The target is a minor capsid protein, or possibly one domain of it: MNILDIFGDHTITAWQTVQTAYGPKKGPERLIQGCMVVEENKLVRDSNGAEIVSTAQAAIPPEAKQDLEPGTMVRLPSGRETTVISVESVEPLSLPLPSFVRLNLA

The starting binder is a nanobody (VHH): EVQLVESGGGLVQPGGSLRLSCAASGGISSDYILGWFRQAPGKEREFVAAIKWSTGSTAYADSVKGRFTISADNSKNTAYLQMNSLKPEDTAVYYCAKIGALDPDDWGQGTLVTVSS

Backbone model:
Amino acid sequence: MNILDIFGDHTITAWQTVQTAYGPKKGPERLIQGCMVVEENKLVRDSNGAEIVSTAQAAIPPEAKQDLEPGTMVRLPSGRETTVISVESVEPLSLPLPSFVRLNLA
Amino acid sequence: EVQLVESGGGLVQPGGSLRLSCAASGGISSDYILGWFRQAPGKEREFVAAIKWSTGSTAYADSVKGRFTISADNSKNTAYLQMNSLKPEDTAVYYCAKIGALDPDDWGQGTLVTVSS
Repeated sequence: MNILDIFGDHTITAWQTVQTAYGPKKGPERLIQGCMVVEENKLVRDSNGAEIVSTAQAAIPPEAKQDLEPGTMVRLPSGRETTVISVESVEPLSLPLPSFVRLNLA
Repeated sequence: EVQLVESGGGLVQPGGSLRLSCAASGGISSDYILGWFRQAPGKEREFVAAIKWSTGSTAYADSVKGRFTISADNSKNTAYLQMNSLKPEDTAVYYCAKIGALDPDDWGQGTLVTVSS
């Protein structure tokens, strides 16, 4: 049983900021369906190992993890725009769940 | 932070029924999932059932489908696990947990269910 198939009723939008000769520019948007988004504060570690407060977390299908990296822009179902702090591949050994990807968002 | 208190465990004969309760308090969000897990002696903790608070959607482990029912009473911030047709292999400590982004991050202390003749 894939519990994300049952509870993953959220869609998020992701895009990269691209540096150009005319300054930063918004890259193409990508919709990621089948997500479970929780907006709550959690202490996480960023890509440098520093502790930072994440204000939202998203469980996403593993096939959607391509091109998701720290700094990626994300729009939540609430409409709030934020950025990826870190990307975790989660192996829920104590749960009958498949592996999934968790985004920790600013 | 969410505080979770389980109740309703006890000794029951095979074929019997019990209802477990999980009362939640503290920093409760309308979007979280409340789950039941169990741990039998010498075994790892396993998923039993979960309910998404905002939608009422439910999920069950295959071993309990058709026998266990999870429900919620939003007015009491309480989830229930109705356990019917109990078998000796259902004997375990049952834990309630708040499941964040598919990762249980707040747990109750557990309630023992013993199914024995």

The target's site combines helical Ile3, Ile6 and Phe7 with strand residues Met36, Val38, Ala59 and Phe100, along with charges at Asp9, Glu40, Lys42 and Arg102. The binder's CDR1 and CDR2 loops gather around target Phe7, while CDR3 reaches the strands. Numbering is sequential along each chain and follows no antibody scheme.

All structures and binding effects here are computed, and none is measured. Each mutant is compared with the reference, the best design so far.

## Mutant 1

Problem: What does G100S+A101P do in CDR3?

Solution: The modelled interface holds level, and the reference stays. Binder Ser100 adds a backbone hydrogen bond to target Lys42, while Pro101 gives up alanine's contact with target Arg102 and gains Met36 and Ala59. These exchanges may cancel out.

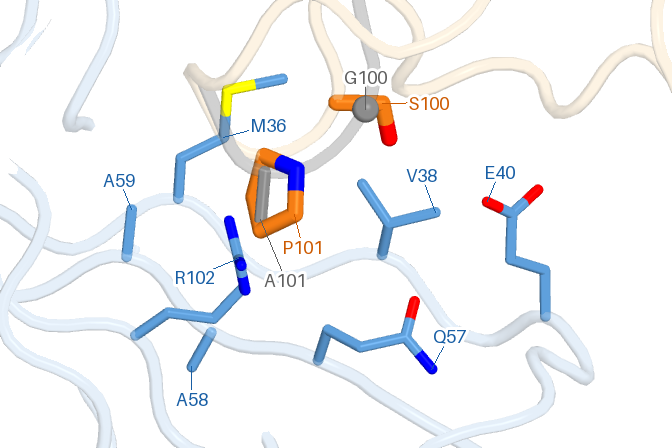
G100S+A101P near target Met36, Val38 and Gln57; close-ups show old side chains gray, new ones orange and target residues blue. These views use one predicted model apiece and draw its polar contacts as dashes; the text goes by what most predictions agree on, which may be fewer bonds.

## Mutant 2

Problem: How does K52I+S57L+D103Y, spanning CDR2 and CDR3, fare?

Solution: It is expected to hurt badly and is dropped. The binder can no longer be placed reliably. In the reference, binder Lys52 and Asp103 form salt bridges with target Asp9 and Arg102, and Ser57 rests against target Phe7. Losing those charge pairs is a plausible cause, though no substitution is isolated.

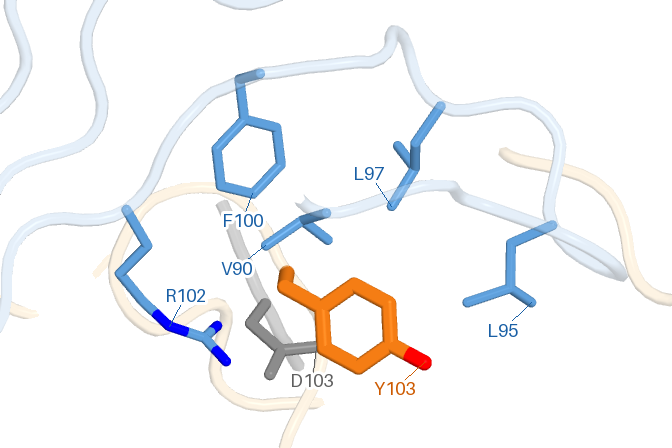
D103Y with target Val90, Phe100 and Arg102.

## Mutant 3

Problem: What follows from G100T+L102G in CDR3?

Solution: Predicted stability is about unchanged, so the reference stands. Binder Leu102 lies among target Ile3, Leu4, Met36, Ala59 and Phe100, a greasy patch that glycine only skims. New contacts, from binder Thr100 to target Val38 and binder Asp103 to target Phe100, may compensate.

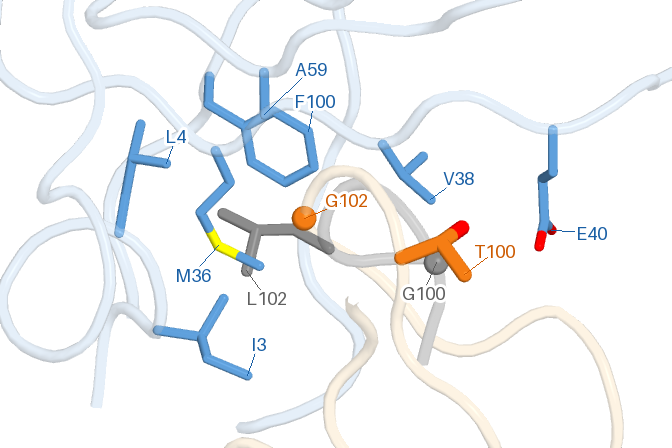
G100T+L102G with target Ile3, Met36, Val38 and Phe100.

## Mutant 4

Problem: What is the effect of T58R+I99M+D105S in CDR2 and CDR3?

Solution: The modelled interface improves, and this mutant becomes the reference. Binder Asp105 pairs with target Lys42 but also sits near the like-charged Glu40; serine gives up both. Binder Arg58 and Met99 only graze the target, while Leu102 gains a backbone hydrogen bond to target Arg102. Relief of repulsion may contribute, but credit belongs to the set.

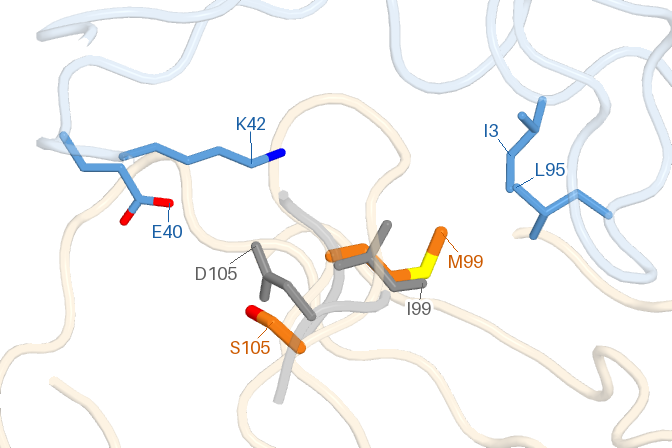
I99M+D105S with target Ile3, Glu40, Lys42 and Leu95.

## Mutant 5

Problem: What happens with S57E+K98R+L102K in the same two loops?

Solution: The mutant is predicted to destabilize the complex severely and is discarded. No dependable binding arrangement emerges. Arginine keeps the charge that binder Lys98 offers target Glu40, but the other substitutions put charges beside target Phe7 and in leucine's hydrophobic patch. Stripping water from such charges is probably costly.

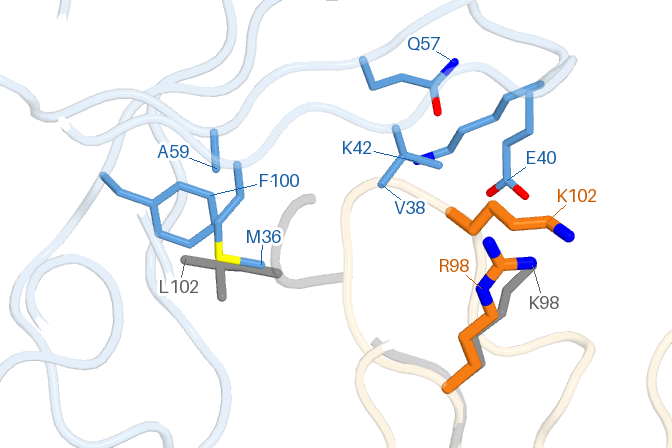
K98R+L102K laid onto the earlier design's pose, with target Met36, Glu40 and Phe100.

## Mutant 6

Problem: How does I33V+K98G+L102I, in CDR1 and CDR3, compare?

Solution: It is expected neither to help nor to hurt, and is not kept. Binder Val33 still meets target Phe7 and Met36, and Ile102 reproduces leucine's contacts. Gly98 forfeits the salt bridge to target Glu40, suggesting that this pair is dispensable in this combination.

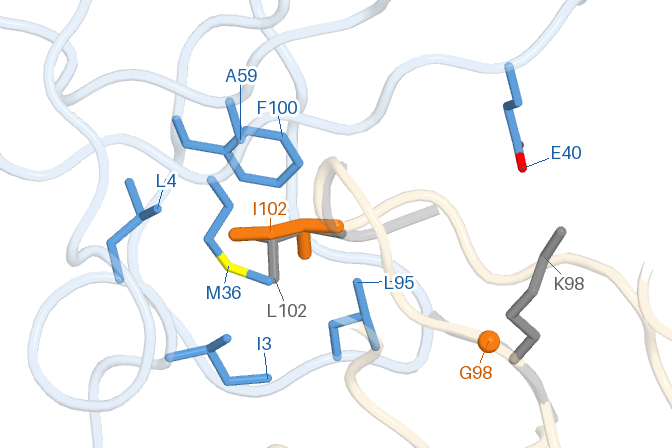
K98G+L102I with target Ile3, Met36, Glu40 and Phe100.

## Mutant 7

Problem: What does I33L do alone in CDR1?

Solution: The modelled interface is essentially as good as before, and isoleucine stays. Leucine covers the same target Phe7 and Met36, so the branching of this hydrophobic side chain seems to matter little.

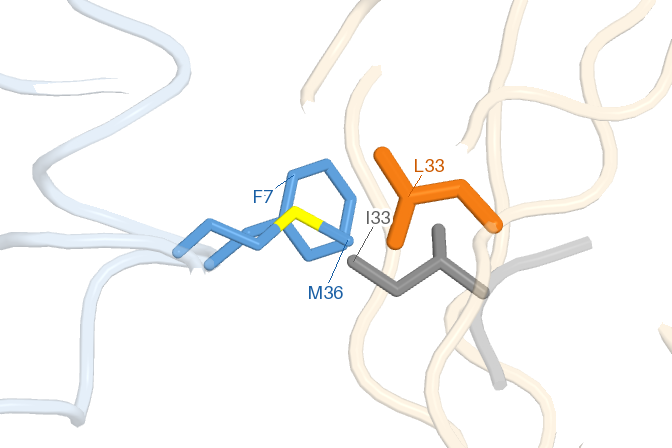
I33L with target Phe7 and Met36.

## Mutant 8

Problem: What comes of I51P in CDR2?

Solution: The modelled interface deteriorates sharply, and the mutant is set aside. Its position on the target becomes uncertain. Binder Ile51 only brushes target Phe7, so lost contact explains little. Proline restricts the backbone and lacks an amide hydrogen, which may distort the segment carrying binder Ala50 and Lys52.

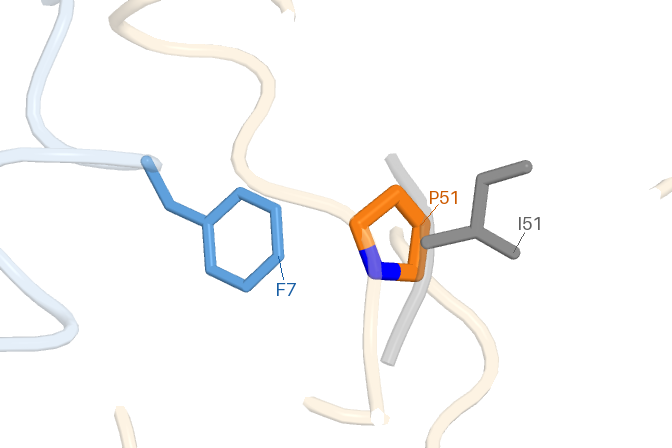
I51P laid onto the earlier design's pose, with target Phe7.

## Mutant 9

Problem: Where does R58G+A59K+D103Y, in CDR2 and CDR3, lead?

Solution: It is expected to hurt greatly, leaving the reference in place. No convincing complex is predicted. Lysine replaces the small binder Ala59 against target Ile3 and Phe7, and tyrosine removes Asp103's salt bridge, here with target Lys42. Both mutants containing D103Y fare badly, which makes it a suspect without proving it responsible.

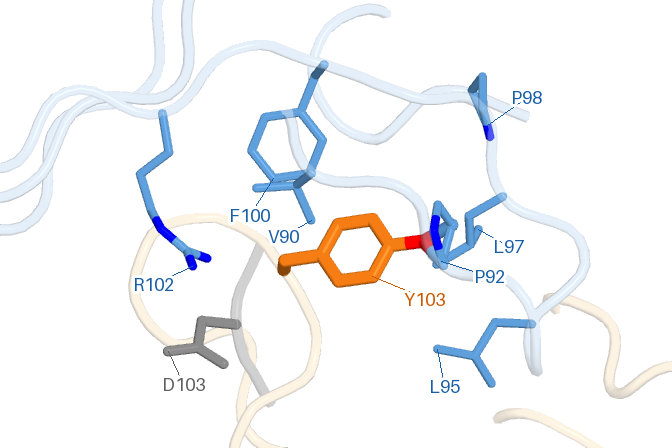
D103Y with target Val90, Leu95, Phe100 and Arg102.

## Mutant 10

Problem: What does L102G do by itself in CDR3?

Solution: It is predicted to stabilize the complex and is carried forward. Glycine gives up leucine's close fit in the hydrophobic patch, and binder Lys52 loses its hydrogen bond to the backbone of target Phe7. In exchange, binder Phe47, Ala59 and Asp103 gain target Met1, Ile6 and Phe100, respectively.

A smaller, more flexible residue may let the binder settle differently. Mutant 3 makes this substitution without benefit, but with G100T and on an earlier reference.

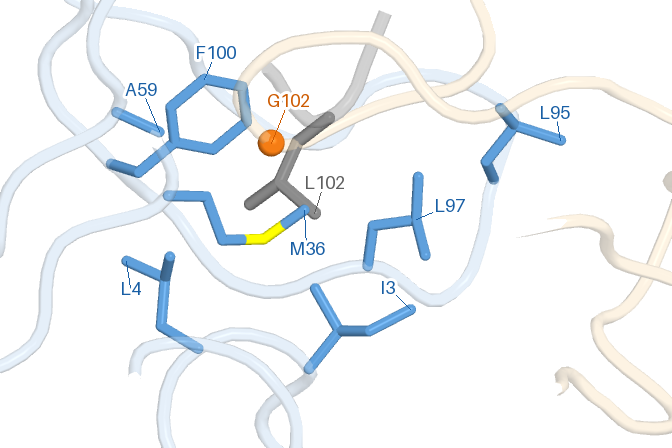
L102G with target Ile3, Leu4, Met36 and Phe100.

## Mutant 11

Problem: How does I51L+S57T+G100A, in CDR2 and CDR3, turn out?

Solution: The modelled interface deteriorates, so none is retained. Binder Leu51 remains peripheral, while Thr57 and Ala100 fit more closely against target Phe7 and Val38. However, binder Ala101 loses a backbone hydrogen bond to target Arg102, and Asp103 leaves target Phe100. Those losses may outweigh the added packing.

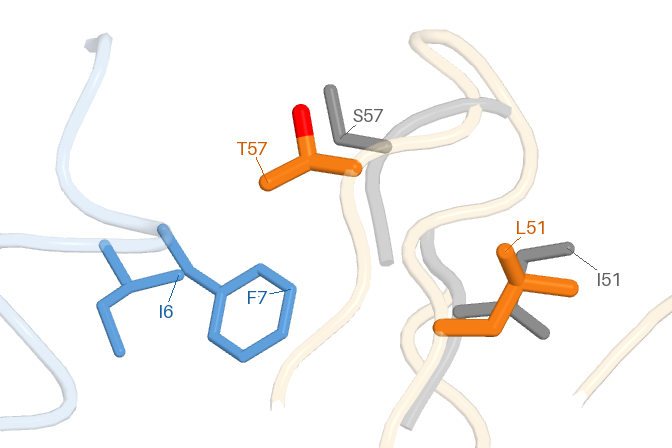
I51L+S57T with target Ile6 and Phe7.

## Mutant 12

Problem: What about I33G+S57M in CDR1 and CDR2?

Solution: This pair is predicted to destabilize the complex strongly and is rejected. Binder Met57 reaches target Ile6 and Phe7, but Gly33 loses isoleucine's hold on Phe7. Since valine and leucine are tolerated at 33, the missing hydrophobic side chain is a likely cause, although methionine may share the blame.

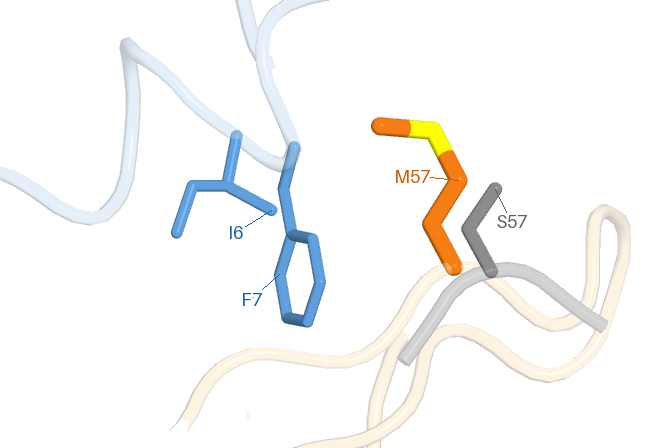
S57M with target Ile6 and Phe7.

## Mutant 13

Problem: What is the effect of G100N alone in CDR3?

Solution: It is expected to hurt, and glycine remains. Asparagine approaches target Val38, Glu40, Lys42 and Gln57 without engaging any firmly. Neighbouring binder Ala101 loses its contact with target Ala58 and its backbone hydrogen bond to Arg102, suggesting that the loop shifts for little return.

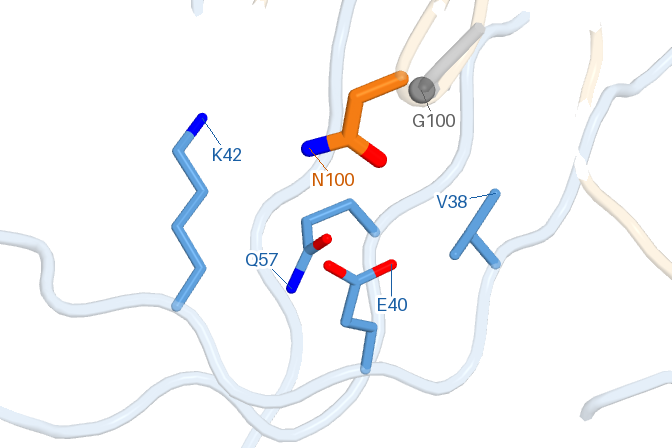
G100N with target Val38, Glu40, Lys42 and Gln57.

## Mutant 14

Problem: How does the complex respond to R58H+G102T in CDR2 and CDR3?

Solution: The modelled interface deteriorates markedly, and the reference is kept. Binder His58, like arginine, only grazes the target's helix. Thr102 presses against target Met36 and Phe100, while binder Ala101 loses its hydrogen bond and Asp103 leaves Phe100. Threonine may undo the fit glycine allows and bury a hydroxyl, but it is not tested alone.

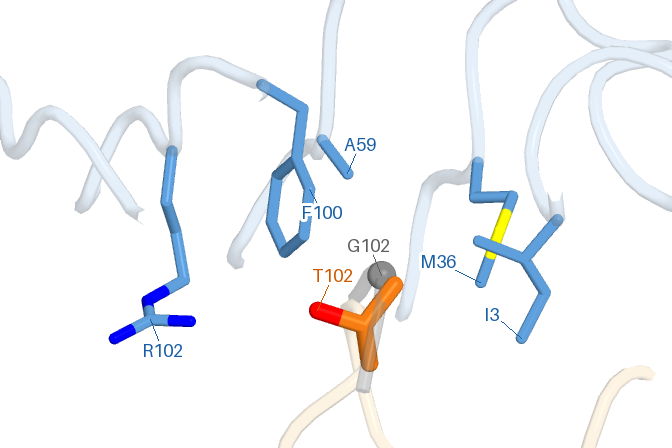
G102T with target Met36, Phe100 and Arg102.

## Mutant 15

Problem: What does L34V do in CDR1?

Solution: The predicted complex is about as stable as before, and leucine stays. Neither side chain makes lasting contact with the target, which fits the neutral result.

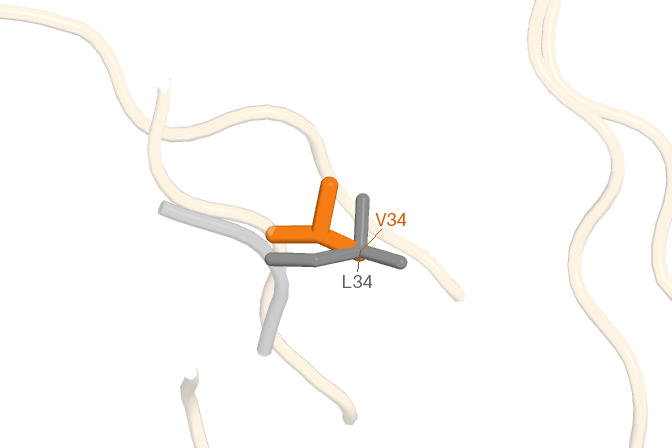
L34V, with no target residue near enough to draw.

## Mutant 16

Problem: What results from G100N+A101R in CDR3?

Solution: The pair is expected to help and becomes the reference. Binder Ala101 lies against target Gln57, Ala58, Ala59 and Arg102. Arginine instead runs along target Val38 and Lys42, forming a salt bridge with Glu40 and a hydrogen bond with Gln57, despite Lys42's like charge. Binder Asn100 now rests on Val38.

Because G100N alone is unfavorable on the same reference, arginine appears to drive the gain, though it may need asparagine beside it.

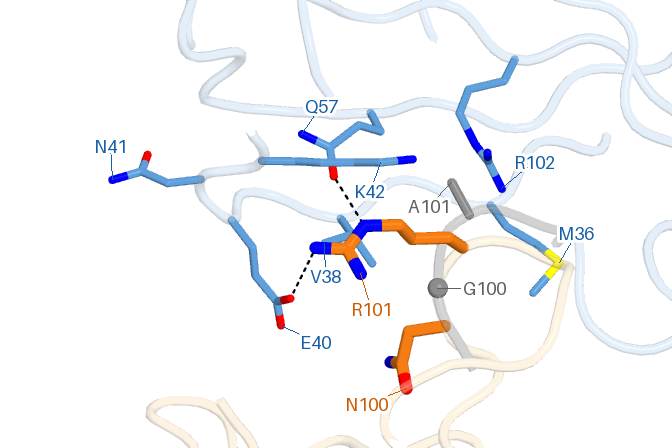
G100N+A101R with target Val38, Glu40, Lys42 and Gln57.

## Mutant 17

Problem: What does I33L+A59V+R101L do across all three loops?

Solution: It is predicted to destabilize the complex heavily and is not adopted. Binder Leu101 spreads across target Met36, Val38 and Phe100 but cannot keep arginine's bonds to Glu40 and Gln57. Binder Val59 loses alanine's contact with target Met1, while Leu33 adds Met36. As I33L is neutral earlier, suspicion falls on the lost polar bonds or the larger residue at 59.

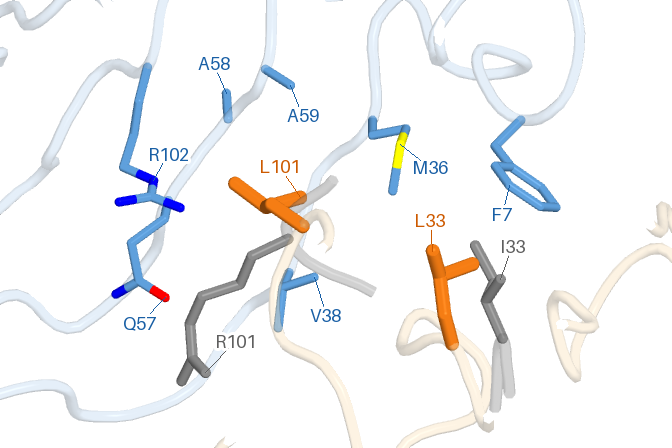
I33L+R101L with target Phe7, Met36, Val38 and Gln57.

## What the target wants

Mutant 16 is the overall best, carrying T58R+I99M+G100N+A101R+L102G+D105S: EVQLVESGGGLVQPGGSLRLSCAASGGISSDYILGWFRQAPGKEREFVAAIKWSTGSRAYADSVKGRFTISADNSKNTAYLQMNSLKPEDTAVYYCAKMNRGDPSDWGQGTLVTVSS

Its modelled interface is much improved over the start, and is predicted with moderate confidence.

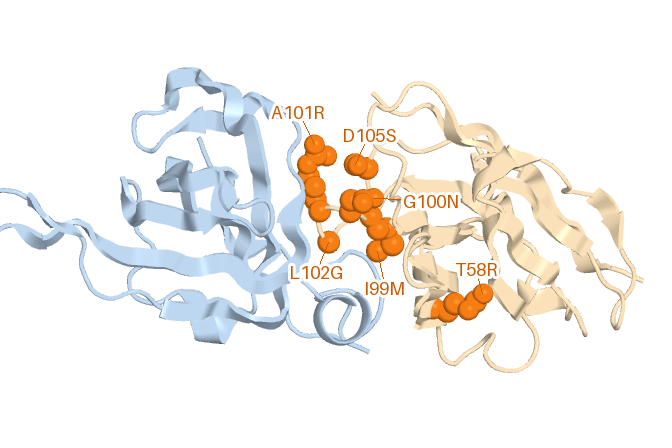
The final complex, with the target pale blue, the binder pale orange and side chains that differ from the start as orange spheres.

Around target Phe7, the predictions favor an aliphatic residue at binder position 33, small residues at 50, 57 and 59, and Lys52 paired with target Asp9. Binder Phe47, Met99, Pro104 and Trp107 supply further nonpolar contact with target Met1, Ile3 and Leu93.

In CDR3, they favor Arg101, alongside Asn100, reaching target Glu40 and Gln57. They also favor glycine at 102, Asp103 facing target Arg102, and possibly a neutral residue at 105. Binder Lys98 pairs with Glu40 too, but seems less essential.

The predictions argue against proline at binder 51 and against G100N alone. Less certainly, since these come in combinations, they disfavor glycine at 33, charges at 57, 59 or 102, and giving up the charge at 52, 101 or 103. Extra hydrophobic contact does not by itself make a better modelled interface on this target.